Mutations in an antibody Fv modelled against a DUF4258 domain-containing protein

A histidine on a helix of the DUF4258 domain-containing protein lay between the heavy and light chains of the starting antibody Fv, in a site rich in arginine and lysine. All structures and binding outcomes here were computed, and none was measured.

Target sequence: MRIQFSRHAEFQMKLRDVSKEIVRTVVRKSEKTTHRDDRTIVAQKKVRWHARDVLCRVIYKKIDKNTIRIITTYITTKIDKYSL

Starting Fv: VH: EVQLVESGGGLVQPGGSLRLSCAASGFSVEFYFMHWVRQAPGKGLEWVAVVLPIAEETNYADSVKGRFTISADTSKNTAYLQMNSLRAEDTAVYYCSRIDIDSDTGLDYWGQGTLVTVSS VL: DIQMTQSPSSLSASVGDRVTITCRASQDIKNDLAWYQQKPGKAPKLLIYSATTLQSGVPSRFSGSRSGTDFTLTISSLQPEDFATYYCQQDWQSPLGPTFGQGTKVEIK

A model of the two together, with the target as the first chain:
């Protein structure tokens, strides 16, 4: 599966110090996914970030069968808010 | 059918406050960059603020930073603009609009606008 | 900060004329430019995005082009409903910081 990064995602990742490796891990090894529709997905995983346990959430869009595009990503400490 | 409806405009004195609402239908605000754009009488368009609710991302024009706060309530599918410490130069029609979370498009739908008048 | 400069600020034209409006970016923004039409008392309407892509429902007499940092909106044969003000807008860095050109008013000659 090919992972593309939108210009907006790259900007937000730089601003938030979130590596492409973390984003790829969240997409490939997500602990939970939520679907907006059949093309837009929110994936999440607990990760170690700056020596803290945090939740990384990644919003991406299916481009085709083998390709996704990362739209944005963010880090939150509000882990319970997104747990089920 | 995509619709955006602004409300909350009116006459206010300098230093006063107003809260604008942008009620959306036909899409979920959660997955859109929700923008406020204003237009002073006889002037051009000026971008004011943006929120992306799913990622809790916001930004503001320098002219309004520290005075205006943009937010969204996804359960009501509504964006808000809280305007404090209002000045005469904030007098304008305020439009809300949207950009899909994939930023390849422009501001494709606009509301009809709500007038804010700041005067003594 | 990316500045968008429109020219001319206004023009007069007759129905049937070919009208050209130019927008220049202060730096390379690739194709991340949109064009809007606004009639008095109305909200703006998206015409073109990504420099050249026509928004659904927009007449084919409207077209956009790019040469480096110079962008052009062309109306091939001006119609009575095209008398309006036109704005360009960029979002190259992010949708969190778009900027508009100052506008071009198209008036009846």

Binder residues carry the prefix H: (heavy) or L: (light) and are numbered sequentially along each chain. Unprefixed residues, including that histidine, H8, belong to the target. Each mutant was built on and compared with the template, the best design up to that point.

The H:S103D mutant, modelled with the target, was seemingly a stronger binder and became the template. Neither residue at this CDR-H3 position made a steady contact, so the contacts did not explain the gain, although added negative charge may have suited the basic site.

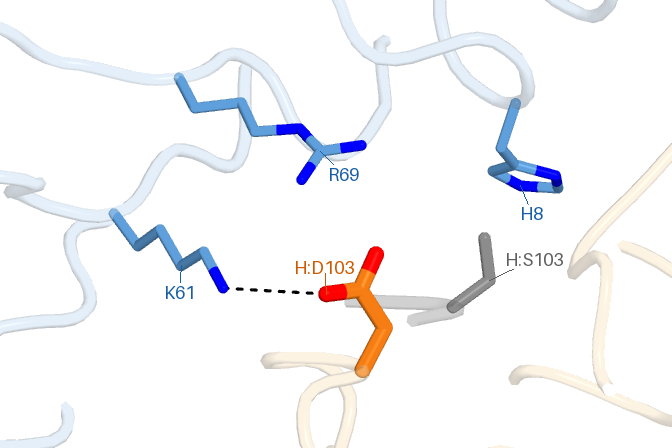
H:S103D with H8, K61 and R69, showing the old side chain in gray, the new in orange and target residues in blue. These views use one predicted model apiece and draw its polar contacts as dashes; the text follows the consensus of the predictions, so the two can differ.

Once the binder acquired H:F31D, the complex was predicted to be less stable. In CDR-H1, the phenylalanine had rested against R36 and V42, whereas the aspartate sat near the like-charged D37. Salt bridges formed and broke elsewhere, but lost packing and repulsion probably dominated.

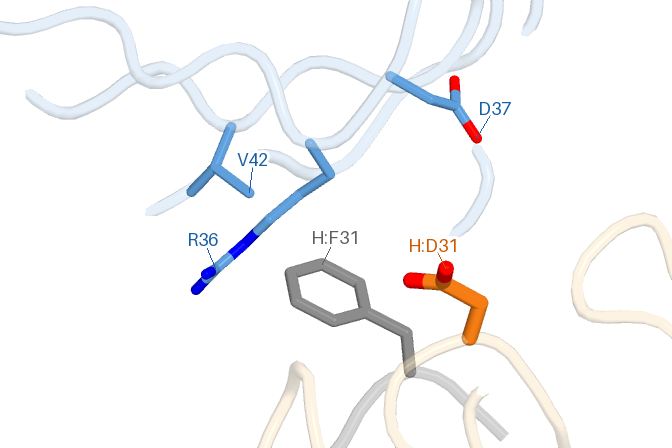
H:F31D with R36, D37 and V42.

With H:L52S, the modelled binder held the target far less firmly and could not be placed reliably. This CDR-H2 leucine had only grazed T72, so direct contacts offered little explanation. Its bulk may have supported the loop.

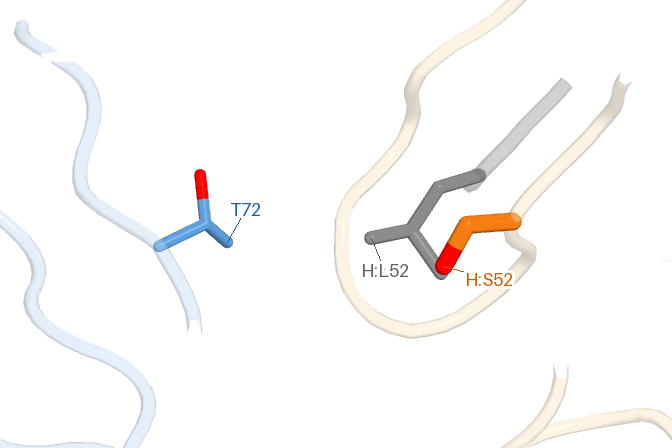
H:L52S with T72.

After H:F31D+H:D100P, predicted affinity was far lower, and the binding mode was uncertain. Both the packing of H:F31 and the salt bridge from H:D100 in CDR-H3 to R36 were removed. Since H:F31D alone had cost less, the proline probably added harm, perhaps by constraining the backbone.

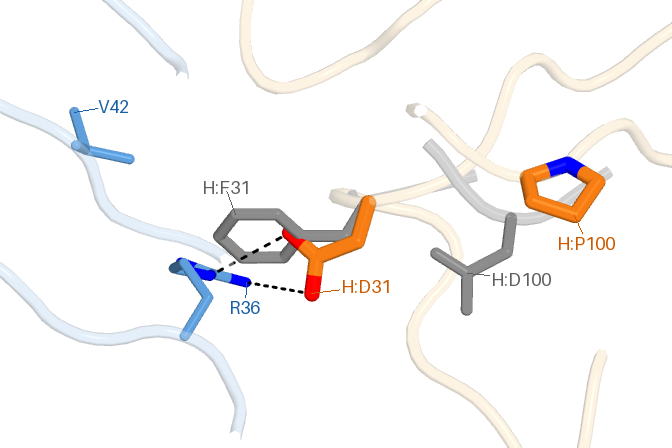
H:F31D+H:D100P with R36 and V42.

The H:D104Y+L:P95T mutant appeared a weaker binder in the model, and its pose shifted. In CDR-H3, a salt bridge to K61 gave way to a tyrosine that merely brushed R7. In CDR-L3, the proline had lain against F11, while the threonine met H8. Neither mutation could be blamed separately.

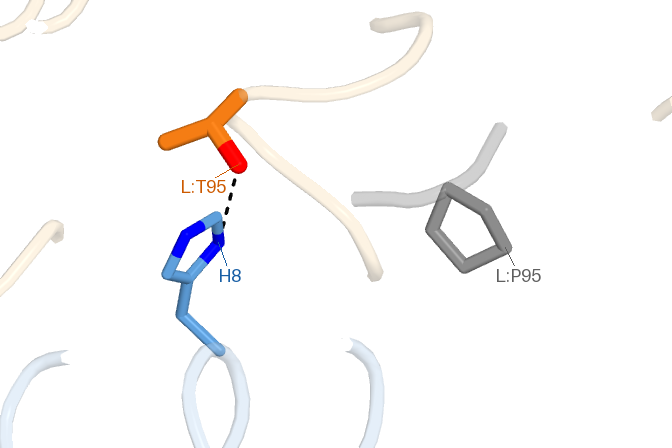
L:P95T with H8, the old binder superimposed on the new pose.

When the binder took on H:Y32Q+H:E57T, the computed complex was far less stable and had no dependable pose. H:Y32 in CDR-H1 had scarcely reached R36, but H:E57 in CDR-H2 had hydrogen-bonded to H8 and T72, lain along Q12 and formed a salt bridge with R16. A short, neutral threonine seemed unlikely to sustain that network, though it was not tested alone.

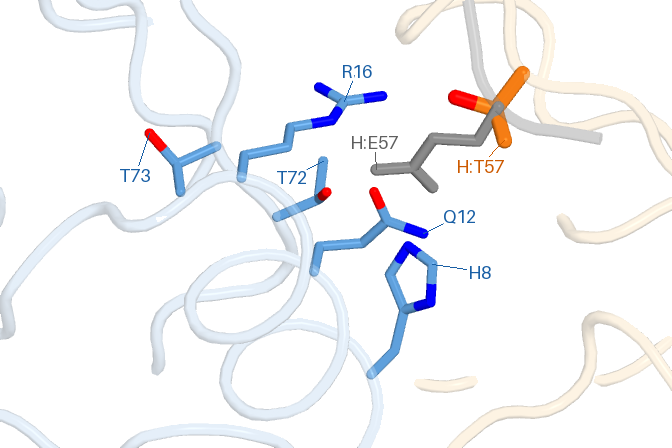
H:E57T with H8, Q12, R16, T72 and T73.

With H:A55G, the binder was predicted to hold the target about as firmly, and the template was retained. Glycine kept this CDR-H2 position's backbone hydrogen bond to R16 but lost the contact with Y74, as did the backbone of H:I54. New contacts from H:E56 to R16, Y74 and Y82 may have compensated.

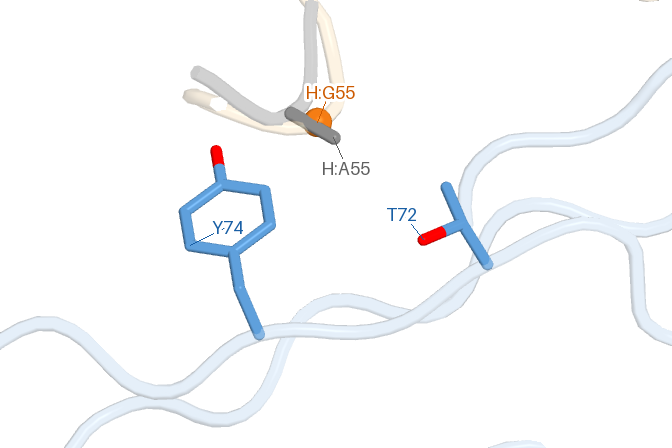
H:A55G with T72 and Y74.

After H:F33H, expected affinity was far lower, with no trustworthy pose. The CDR-H1 phenylalanine had pressed against H8, and a smaller, more polar ring was apparently a poor substitute.

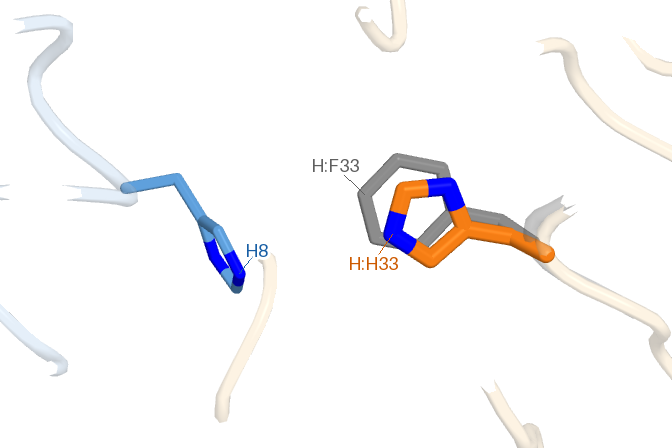
H:F33H with H8.

The modelled L:S94L mutant was seemingly a weaker binder. The CDR-L3 serine had nestled against H8 and hydrogen-bonded to it. Leucine, lacking a hydroxyl, could not make that bond and only skimmed F11.

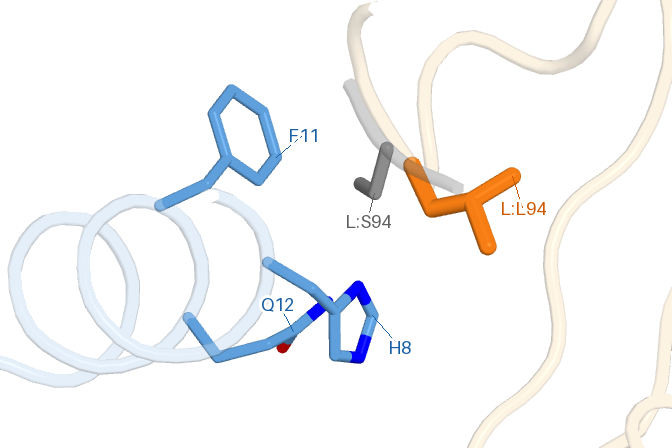
L:S94L with H8, F11 and Q12.

Once H:F33Q was introduced, the complex was predicted to be far less stable, and its arrangement was unclear. Glutamine removed the ring beside H8 altogether. Together with the histidine mutant, this suggested that the position needed a hydrophobic surface more than a hydrogen-bonding group.

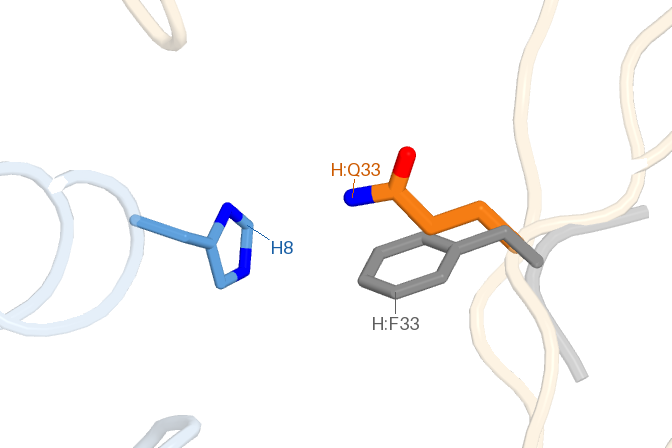
H:F33Q with H8.

With H:I101F+L:D32R, the modelled binder held the target more firmly, and this mutant became the template. In CDR-H3, isoleucine had contacted I71, whereas phenylalanine spread across T40, K61 and I71 on the target's strands. In CDR-L1, an aspartate with no steady contact in the preceding template became an arginine lying against R7 despite their like charges. The pose shifted: H:E30 gained a salt bridge to R36, H:D100 lost its own, and CDR-H2 gave up contacts with Y74. Broader packing plausibly helped, but the credit belonged to the pair.

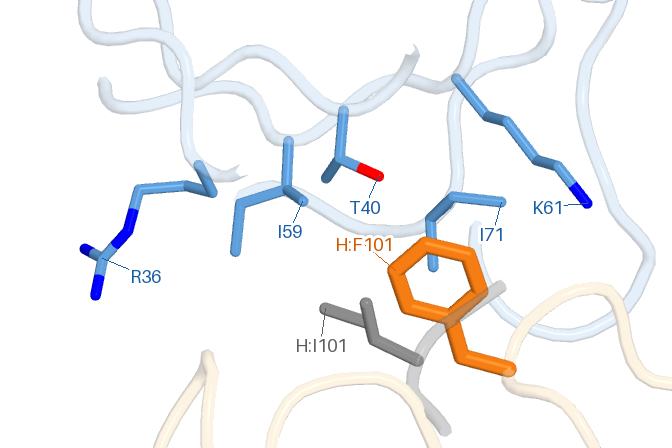
H:I101F with R36, T40, I59, K61 and I71.

After H:D103N+L:Q93I, computed affinity was about the same, and the template stood. H:D103 had by then formed a salt bridge with R7, which neutral asparagine lost. In CDR-L3, isoleucine settled against F11, which glutamine had only brushed. The two effects may have cancelled.

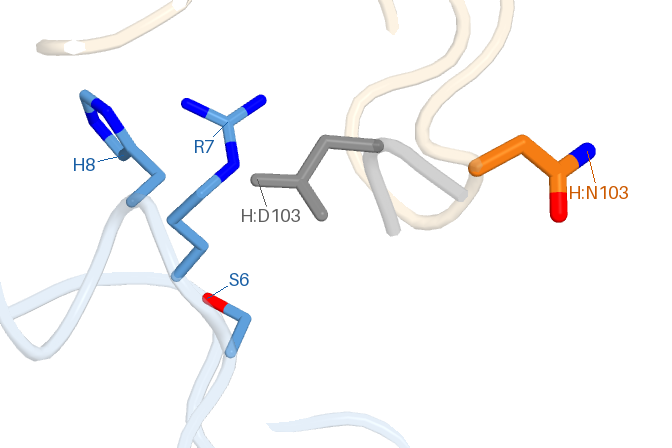
H:D103N with S6, R7 and H8.

The H:A55L mutant was predicted to be a far weaker binder and lacked a credible pose. The alanine had lightly touched I59 and T72. Because glycine had been tolerated in the earlier template, the likeliest reading was that leucine was too large for the space.

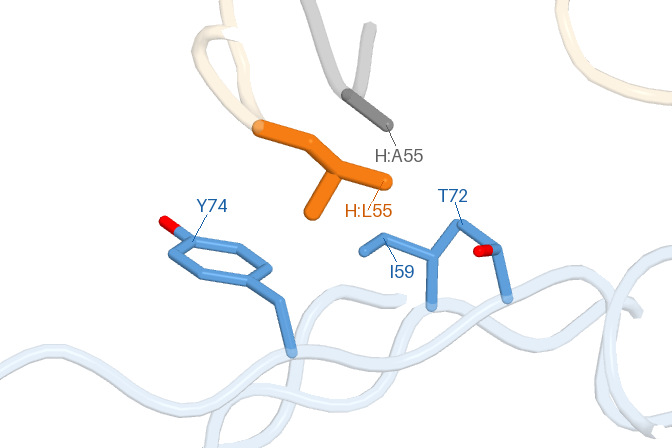
H:A55L with I59, T72 and Y74.

When the binder acquired H:E57A+H:D103W, the modelled complex was far less stable, and its geometry was uncertain. Alanine removed the glutamate's bonds to H8, R16 and T72, while tryptophan replaced the salt bridge to R7 with uncharged bulk. Both mutants lacking H:E57 had fared badly, although each carried a second mutation.

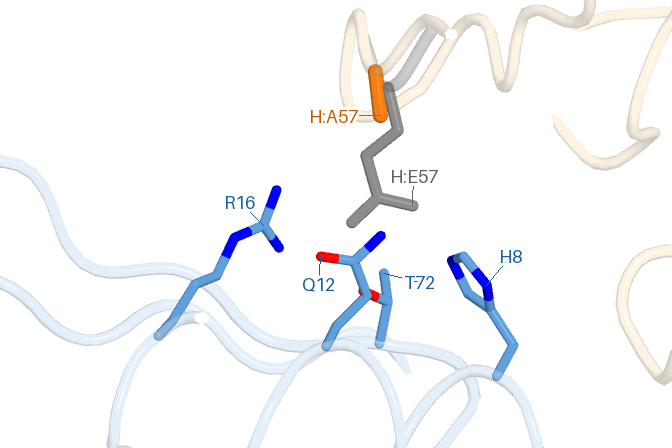
H:E57A with H8, Q12, R16 and T72, the mutant superimposed on the earlier pose.

With H:D100Y, the binder was predicted to hold the target far more firmly, and the mutant became the template. The aspartate, no longer paired with R36, had hardly reached K61. Tyrosine both lay against that lysine and hydrogen-bonded to it, probably because it offered a longer reach, a nonpolar ring and a polar tip. H:D104 also gained a salt bridge to R7.

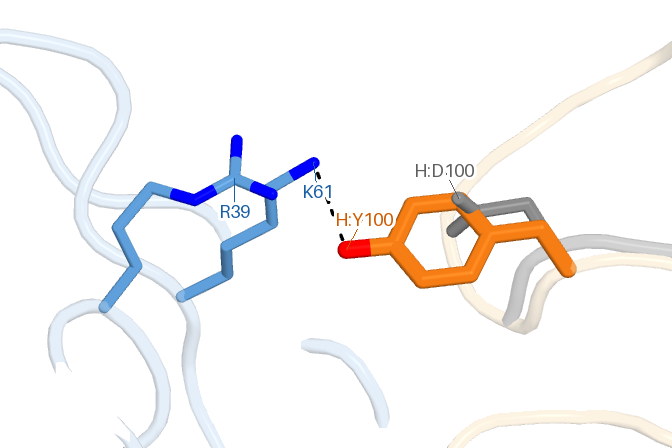
H:D100Y with R39 and K61.

After H:D102G, predicted affinity was lower. This CDR-H3 aspartate had formed salt bridges with K61 and R69 and rested against I71, whereas glycine made only a backbone hydrogen bond to R69. H:D103 picked up K61, apparently without making good the loss, and the H:E56 salt bridge to K81 disappeared.

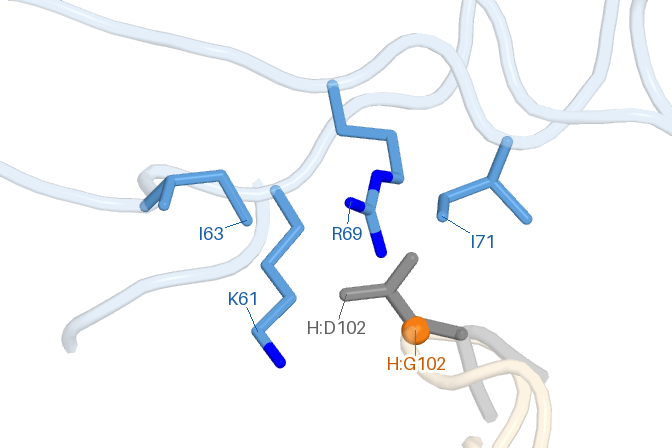
H:D102G with K61, I63, R69 and I71.

The best design overall carried H:D100Y+H:I101F+H:S103D+L:D32R. It was predicted to bind far better than the starting Fv, with a confidently modelled interface.

Final Fv: VH: EVQLVESGGGLVQPGGSLRLSCAASGFSVEFYFMHWVRQAPGKGLEWVAVVLPIAEETNYADSVKGRFTISADTSKNTAYLQMNSLRAEDTAVYYCSRIYFDDDTGLDYWGQGTLVTVSS VL: DIQMTQSPSSLSASVGDRVTITCRASQDIKNRLAWYQQKPGKAPKLLIYSATTLQSGVPSRFSGSRSGTDFTLTISSLQPEDFATYYCQQDWQSPLGPTFGQGTKVEIK

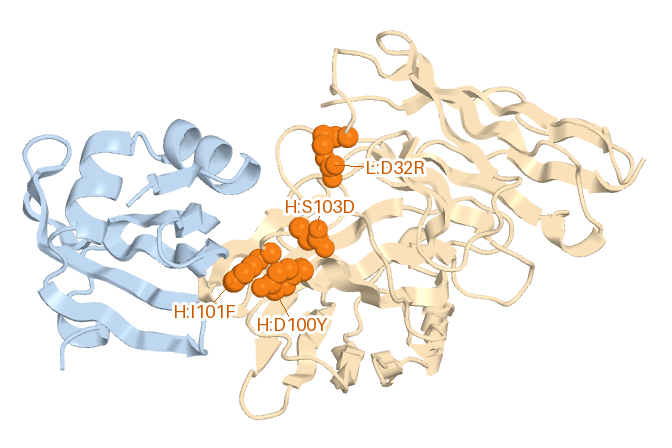
The final complex, with the target in pale blue, the binder in pale orange and side chains differing from the start as orange spheres.

Overall, the predictions favored a binder that surrounded H8 with a hydrophobic ring at H:33, a small hydrogen-bonding side chain at L:94 and a glutamate at H:57 that also reached R16 and T72. Along the strands, they favored phenylalanine at H:31 against R36, tyrosine at H:100 against K61 and aspartate at H:102 between K61 and R69. Phenylalanine at H:101 covered T40 and I71, though it was only assessed alongside L:D32R. Acidic residues at H:30, H:56, H:104 and L:91 paired with the site's basic side chains, but charge was not sufficient everywhere, as H:100 showed. The predictions argued against acid near D37, polar replacements for H:F33, bulk at H:55 or L:94, serine in place of H:L52 and, more tentatively, proline at H:100.